User: The target is DNA polymerase-3 subunit gamma/tau from Breznakibacter xylanolyticus.

Target sequence: MPVVEEKMGEAVVDENAGVDPTWSRPVTPDGLKAAWLGYAARIESSNSRLHSILINHIPTIQKENIVYLELIHAMQETEVQREKPALFKHLKISLKNARLALEIAFKKEENVQAKVFTASDKYKVMKEKNPALAELSRLFDLDIE

Starting minibinder: GPSPEAREEAERMAGELREALAAGDEIRVMDILEKYIFGPEALKDPDAEYESYGVLLPRLERWEARQ

This is the structural model for those sequences.
Amino acid sequence: MPVVEEKMGEAVVDENAGVDPTWSRPVTPDGLKAAWLGYAARIESSNSRLHSILINHIPTIQKENIVYLELIHAMQETEVQREKPALFKHLKISLKNARLALEIAFKKEENVQAKVFTASDKYKVMKEKNPALAELSRLFDLDIE
Amino acid sequence: GPSPEAREEAERMAGELREALAAGDEIRVMDILEKYIFGPEALKDPDAEYESYGVLLPRLERWEARQ
Repeated sequence: MPVVEEKMGEAVVDENAGVDPTWSRPVTPDGLKAAWLGYAARIESSNSRLHSILINHIPTIQKENIVYLELIHAMQETEVQREKPALFKHLKISLKNARLALEIAFKKEENVQAKVFTASDKYKVMKEKNPALAELSRLFDLDIE
Repeated sequence: GPSPEAREEAERMAGELREALAAGDEIRVMDILEKYIFGPEALKDPDAEYESYGVLLPRLERWEARQ
């Protein structure tokens, strides 16, 4: 895919820069975890929300080269995918494996009705604790579900 | 009723949210919610933080759709 321009002052990270395409070292669970957490530590000051996601969601290795990551919300995937080129450049170099690929899955909620009650109760508690949210609720008519 | 400070903060938050929602910028929506509502302690439990986001975002989107 041609990239015709660079915008916003952020460098476009090439996931394969500095990666030897012949690298195929087998990935161990402990090795993957260590490399993953090493990247998380590196970004803690610059992206604290993604840091938190990474330290609370440790991937497993599947089918030799699939970094399998379970998340709980589509927006967490959006944050991971935005960072994926830099993250996977780090993983490929650290683990000497050019074949690593990402697969994201979502943990399914088994009790939908209990989840709905919890969400409604959580919203009420959030409003009780935050006067600005209570006022925003009136402005946006947020009580309608 | 709400204090003048809470009303002023809600109006700032609403302005920022309208812009982010109109742009479809979900990361910015989360930044705004974290700034005004969730606070720094939310980063300690990102799944709980995103559950809270999931509570709020559909309500915000339905408001936008009703405009």

Reply: All structures and outcomes here come from computational predictions of the interface, not from measurements.

User: The first trial is I37E. Ile37, in the binder's second helix, rests against the target's Leu133. How well does the binder bind afterward?

Reply: Probably far less well. No reliable bound arrangement emerges, likely because glutamate puts a charge against a hydrophobic surface. The starting design remains the current lead.

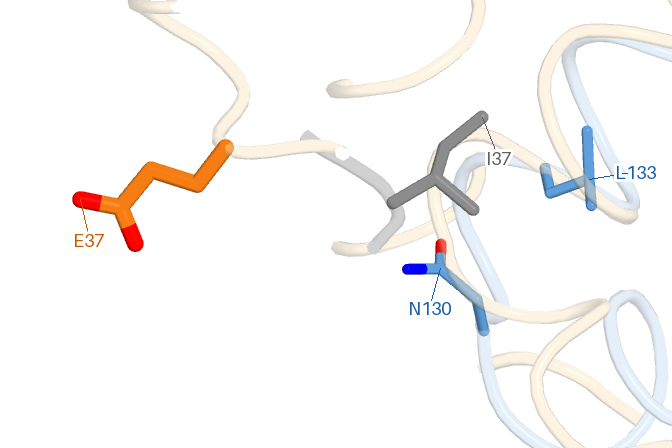
I37E near the target's Asn130 and Leu133, with the old side chain gray, the new one orange and target residues blue. Throughout, dashed lines are the polar contacts of just the one model drawn; the text counts only contacts that most of the models share.

User: Ala10, in the binder's first helix, touches the target's Glu135 and Leu136. Does A10Y hurt or help?

Reply: It is predicted to hurt badly, leaving no convincing complex. A tyrosine ring may simply not fit where the helix lies so close to the target.

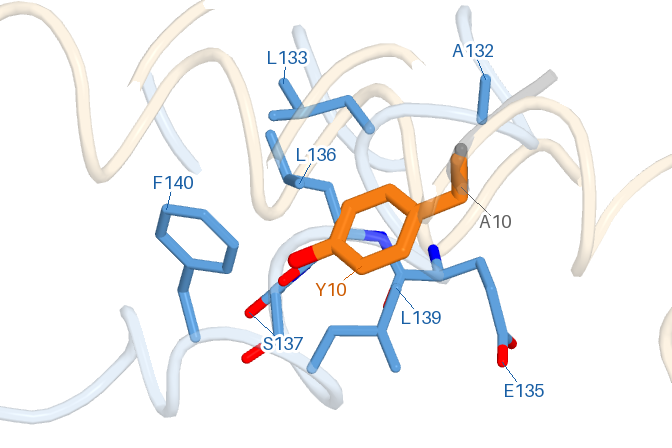
A10Y near the target's Glu135, Leu136 and Leu139.

User: Ile27, in the binder's second helix, lies against the target's Met75, Thr78 and Arg82. True or false: I27H would cost some binding.

Reply: False; predicted binding improves, and this becomes the current lead. His27 hydrogen-bonds to the target's Glu79 and Arg82 and makes a backbone hydrogen bond with Arg49. Histidine can both donate and accept hydrogen bonds, which probably suits this charged patch better than isoleucine. Elsewhere, binder Leu21 and Phe38 reach the target's Phe140 and Met126, while the binder's N-terminal end loses contact.

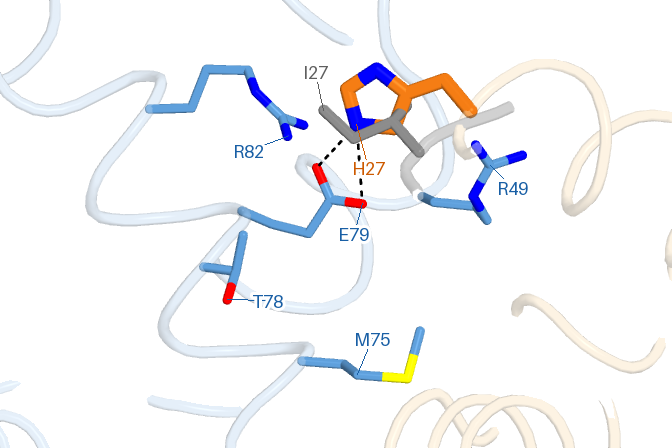
I27H among the target's Arg49, Met75, Glu79 and Arg82.

User: Binder Met30 grazes the target's Arg49, Met75 and Glu79. Binder Arg59, in the fourth helix, touches the target's Tyr123, hydrogen-bonds to Leu142's backbone and forms a salt bridge with Glu145. How is binding after M30A with R59K?

Reply: Probably much weaker, with no dependable placement on the target. Lysine's shorter reach could strain those polar links, but this pair cannot show which replacement is responsible.

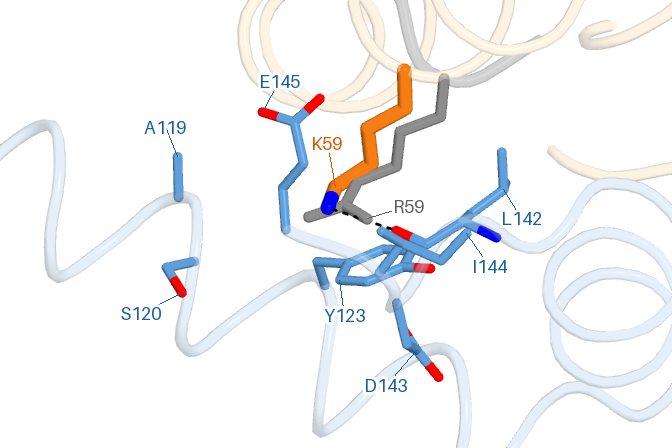
R59K near the target's Tyr123, Leu142 and Glu145.

User: At those same positions, do M30Y and R59W hurt or help?

Reply: They hurt predicted binding, and the binder shifts. Tyr30 meets the target's Arg49 and Met75, while Trp59 lies against Asp141 and Leu142 without arginine's salt bridge or hydrogen bond. Those losses may contribute, as may binder Glu41 approaching the like-charged target Glu44.

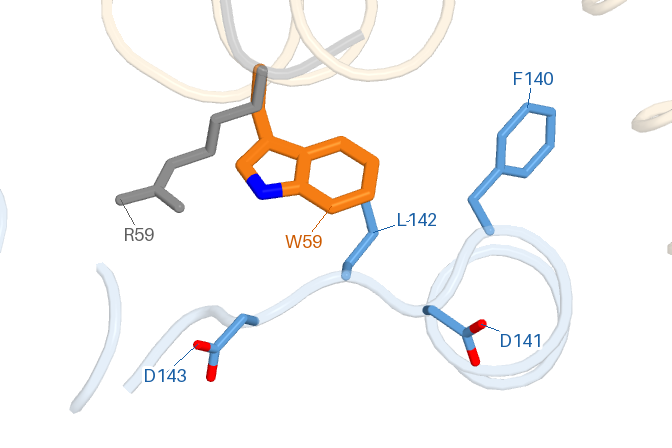
R59W near the target's Asp141 and Leu142, with the old binder overlaid on the new pose.

User: Pro46, in the binder's fourth helix, touches the target's Ser52, Ile53 and Asn56, with a backbone hydrogen bond to Gln76. True or false: P46I with M30A would cost binding.

Reply: True, the prediction is weaker. Ala30 only skims the target's Arg49 and Met75. Ile46 keeps the packing but loses the Gln76 bond, and binder Tyr50 lets go of the target's Glu79. Proline's rigidity may help position this stretch, though its role isn't isolated.

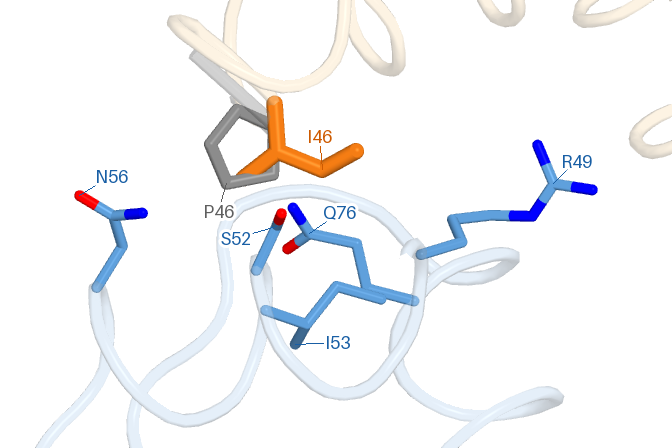
P46I near the target's Ser52, Ile53, Asn56 and Gln76.

User: Val55, also in the binder's fourth helix, contacts the target's Lys122, Tyr123 and Met126. How is binding after V55F with P46N?

Reply: Probably weaker. Asn46 hydrogen-bonds to the target's Gln76 but leaves Asn56, and Phe55 lies against Ala119, Ser120 and Tyr123. Binder Leu56 and Arg59 lose packing too, so the larger ring may displace its neighbors, although losing proline could also matter.

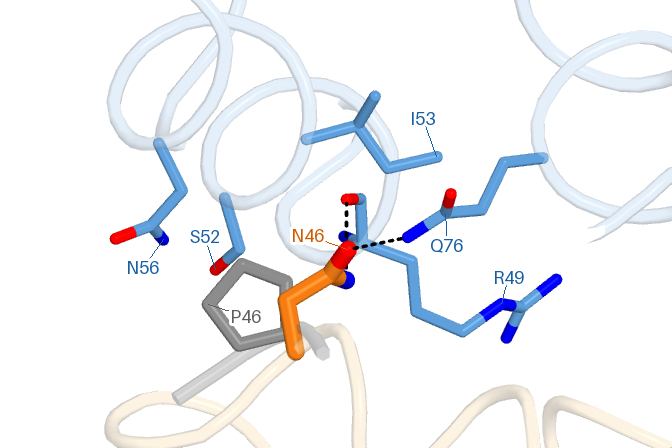
P46N near the target's Ser52, Ile53, Asn56 and Gln76.

User: Binder Phe38, in a loop, touches the target's Met126. Leu43, in the binder's third helix, contacts the target's Ser48 and Arg49, with a backbone hydrogen bond to Ser52. Do F38H and L43M hurt or help?

Reply: Neither, by the prediction, so the current lead stays. His38 has no lasting contact, and Met43 makes a backbone hydrogen bond with the target's Asn56. Binder His27 trades the target's Arg49 and Arg82 for Met75 and Thr78, so gains may offset losses.

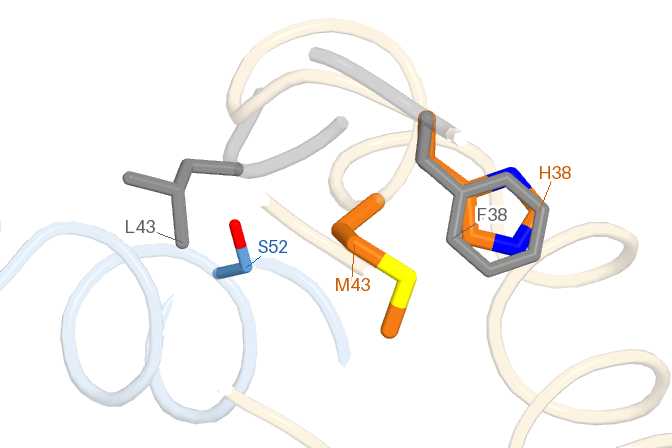
L43M and F38H with the target's Ser52, the old binder overlaid on the new pose.

User: Leu21, in the binder's first helix, leans on the target's Phe140. True or false: L21Q with L43Q would cost binding.

Reply: True, and the predicted loss is large, with no credible docking. Both replacements swap hydrocarbon for a polar amide, which could weaken packing against the target or within the binder.

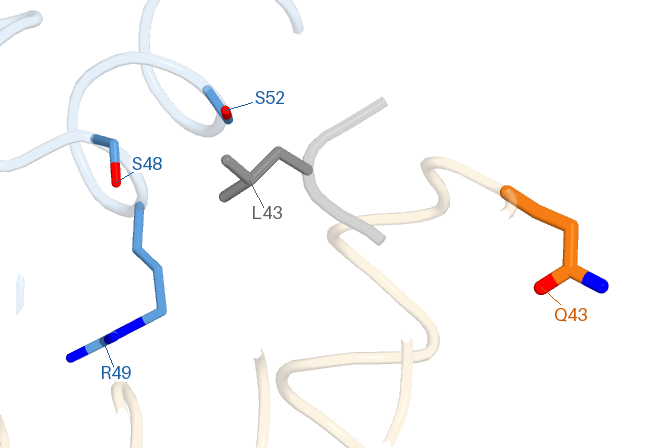
L43Q near the target's Ser48, Arg49 and Ser52.

User: Binder Ile37 now contacts the target's Ala132, Leu133 and Leu136, with a backbone hydrogen bond to Asn130. Asp47, in the binder's fourth helix, hydrogen-bonds to the target's His57 and Gln76 and touches Ile72. How is binding after I37L with D47E?

Reply: Probably far weaker; the binder finds no clear seat. Both replacements preserve chemical character, so isoleucine's branching or aspartate's shorter reach may matter.

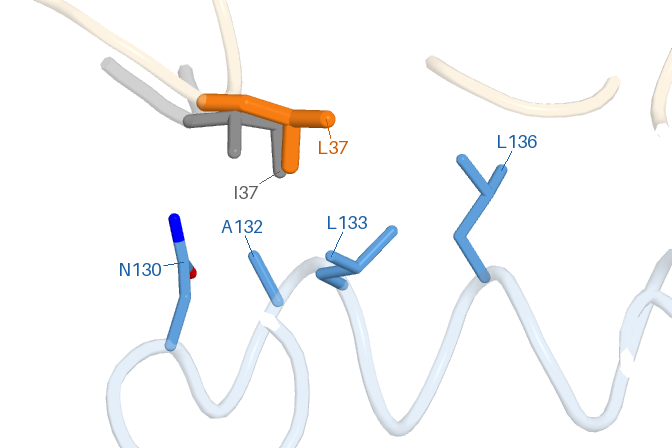
I37L near the target's Asn130, Ala132, Leu133 and Leu136.

User: Does R59K alone, where the binder meets the target's Tyr123, Leu142 and Glu145, hurt or help?

Reply: Neither; predicted binding is similar, and it isn't carried forward. Lys59 loses the salt bridge but keeps the hydrogen bond to Leu142's backbone and lies against Tyr123 and Leu142, which apparently suffices here.

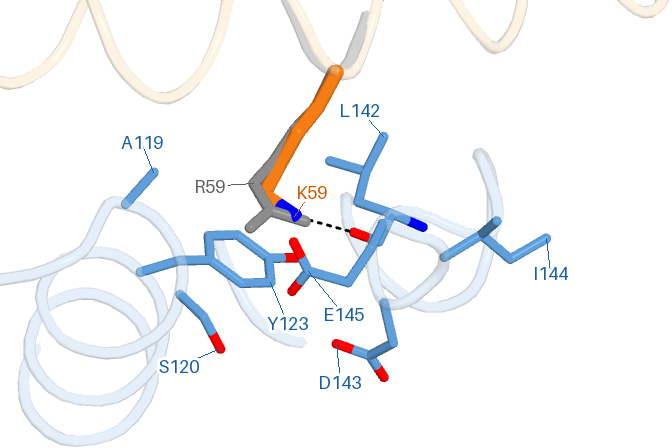
R59K beside the target's Tyr123, Leu142 and Glu145.

User: Glu26, in the binder's second helix, has no stable target contact, while binder Ile37 sits on the target's patch around Leu133. True or false: E26G with I37T would cost binding.

Reply: True, heavily so in the prediction, which gives no trustworthy complex. Threonine keeps the branching but offers less hydrophobic surface, and glycine can loosen a helix. Either could be responsible.

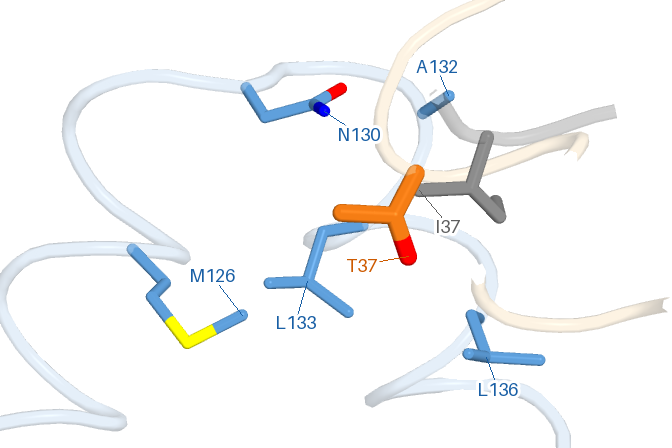
I37T near the target's Ala132, Leu133 and Leu136.

User: Binder His27 hydrogen-bonds to the target's Glu79 and Arg82, and binder Arg59 to Leu142's backbone. How is binding after H27E with R59L?

Reply: Probably much weaker, with no settled binding position. Glutamate might repel the target's Glu79, and leucine's side chain can form neither a hydrogen bond nor a salt bridge.

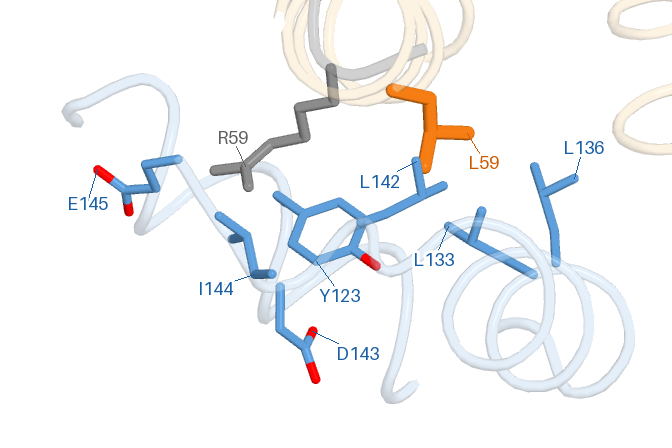
R59L near the target's Tyr123, Leu142 and Glu145.

User: In the binder's fourth helix, Leu56 touches the target's Tyr123, Met126 and Leu133, and Leu60 touches Phe140 and Leu142. Do L56I and L60A hurt or help?

Reply: They are predicted to hurt greatly, and no reliable complex forms. Alanine may leave a gap against those hydrophobic residues, but the pair alone cannot establish that.

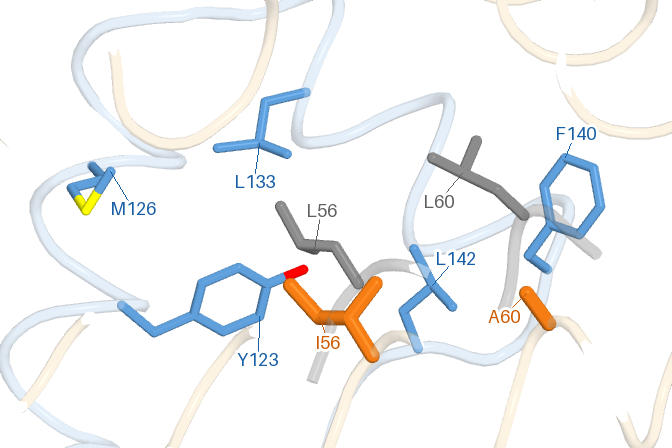
L56I and L60A near the target's Tyr123, Met126, Leu133, Phe140 and Leu142.

User: True or false: L56I by itself, at that same patch, would cost binding.

Reply: False; predicted binding is retained, and the current lead stays. Ile56 keeps the target's Met126 and Leu133 but leaves Tyr123, while binder Glu51 gains a salt bridge with target Lys122. This points to L60A as the likely problem in the previous trial.

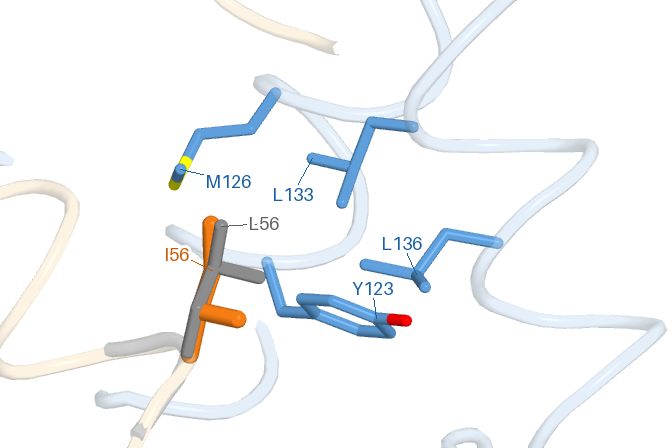
L56I near the target's Tyr123, Met126 and Leu133.

User: How is binding after L56I with M30A, which trims the binder methionine that brushes the target's Arg49, Met75 and Glu79?

Reply: Probably far better, and this becomes the current lead. The binder shifts, and Ile56 meets the target's Tyr123 and Leu133. Binder Ala30, Glu26 and His27 all settle against the target's Met75, while binder Leu43 leaves Ser48 and Arg49. The small alanine may let the second helix sit closer. Yet L56I alone is neutral and M30A fares poorly with other partners, so the gain seems to depend on the combination.

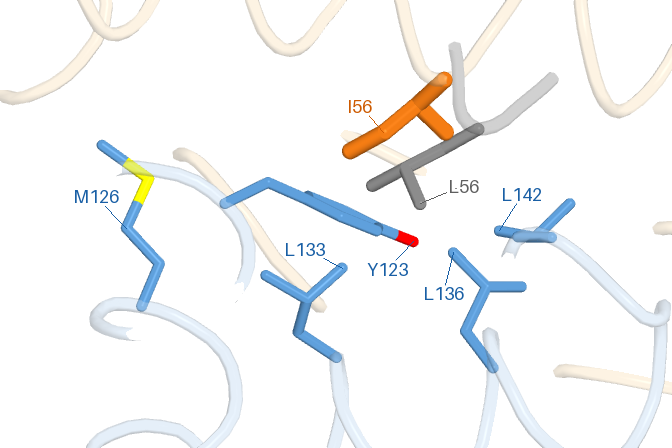
L56I near the target's Tyr123, Leu133 and Leu136.

User: Binder Arg59 now touches the target's Leu142, hydrogen-bonds to its backbone and pairs with Glu145. Does R59K hurt or help here?

Reply: It hurts predicted binding severely, leaving no convincing arrangement. Arginine's reach may matter more in this design, since the same replacement is tolerated in the earlier lead.

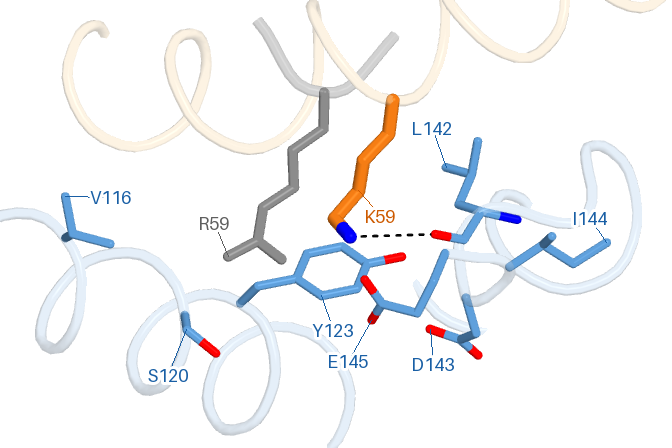
R59K near the target's Leu142, Asp143 and Glu145.

User: Ser52, in the binder's fourth helix, has no persistent target contact. True or false: S52N with R59K would cost binding.

Reply: False; predicted binding is about the same, and the current lead stays. Asn52 makes no steady contact either, and Lys59 holds the target's Leu142 without the salt bridge. The contacts don't explain why this pair is tolerated when R59K alone is not.

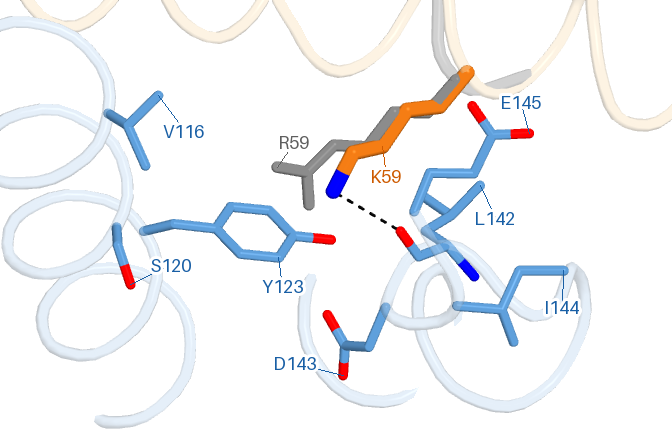
R59K beside the target's Tyr123, Leu142 and Glu145.

User: Which design is best overall?

Reply: The one carrying I27H, M30A and L56I, which is predicted to bind far better than the start.

Its sequence: GPSPEAREEAERMAGELREALAAGDEHRVADILEKYIFGPEALKDPDAEYESYGVILPRLERWEARQ

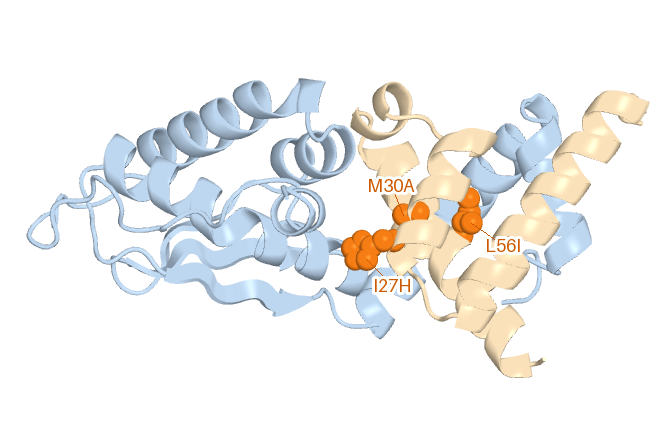
The whole final complex, with the target pale blue, the binder pale orange and side chains that differ from the start as orange spheres.

User: What does this target want from a binder?

Reply: The predictions favor hydrophobic cover for the target's Leu133, Leu136, Phe140 and Leu142, supplied by binder residues including Ile37, Ile56 and Leu60. Alanine suits binder position 10, at the edge of that patch.

Around the target's Met75, they favor binder His27, hydrogen-bonding to Glu79 and Arg82, and a small Ala30 when paired with Ile56. Binder Asp31 and Glu34 form salt bridges with the target's Arg49, though neither is varied. At binder position 59, arginine is the safest choice for the target's Leu142 backbone and Glu145, since lysine is tolerated only in some designs.

They disfavor a charge at binder position 37, a bulky ring at 10 and, probably, a small side chain at 60. Replacing Pro46 or making Leu21 and Leu43 polar also looks unfavorable, though that evidence comes only from paired replacements.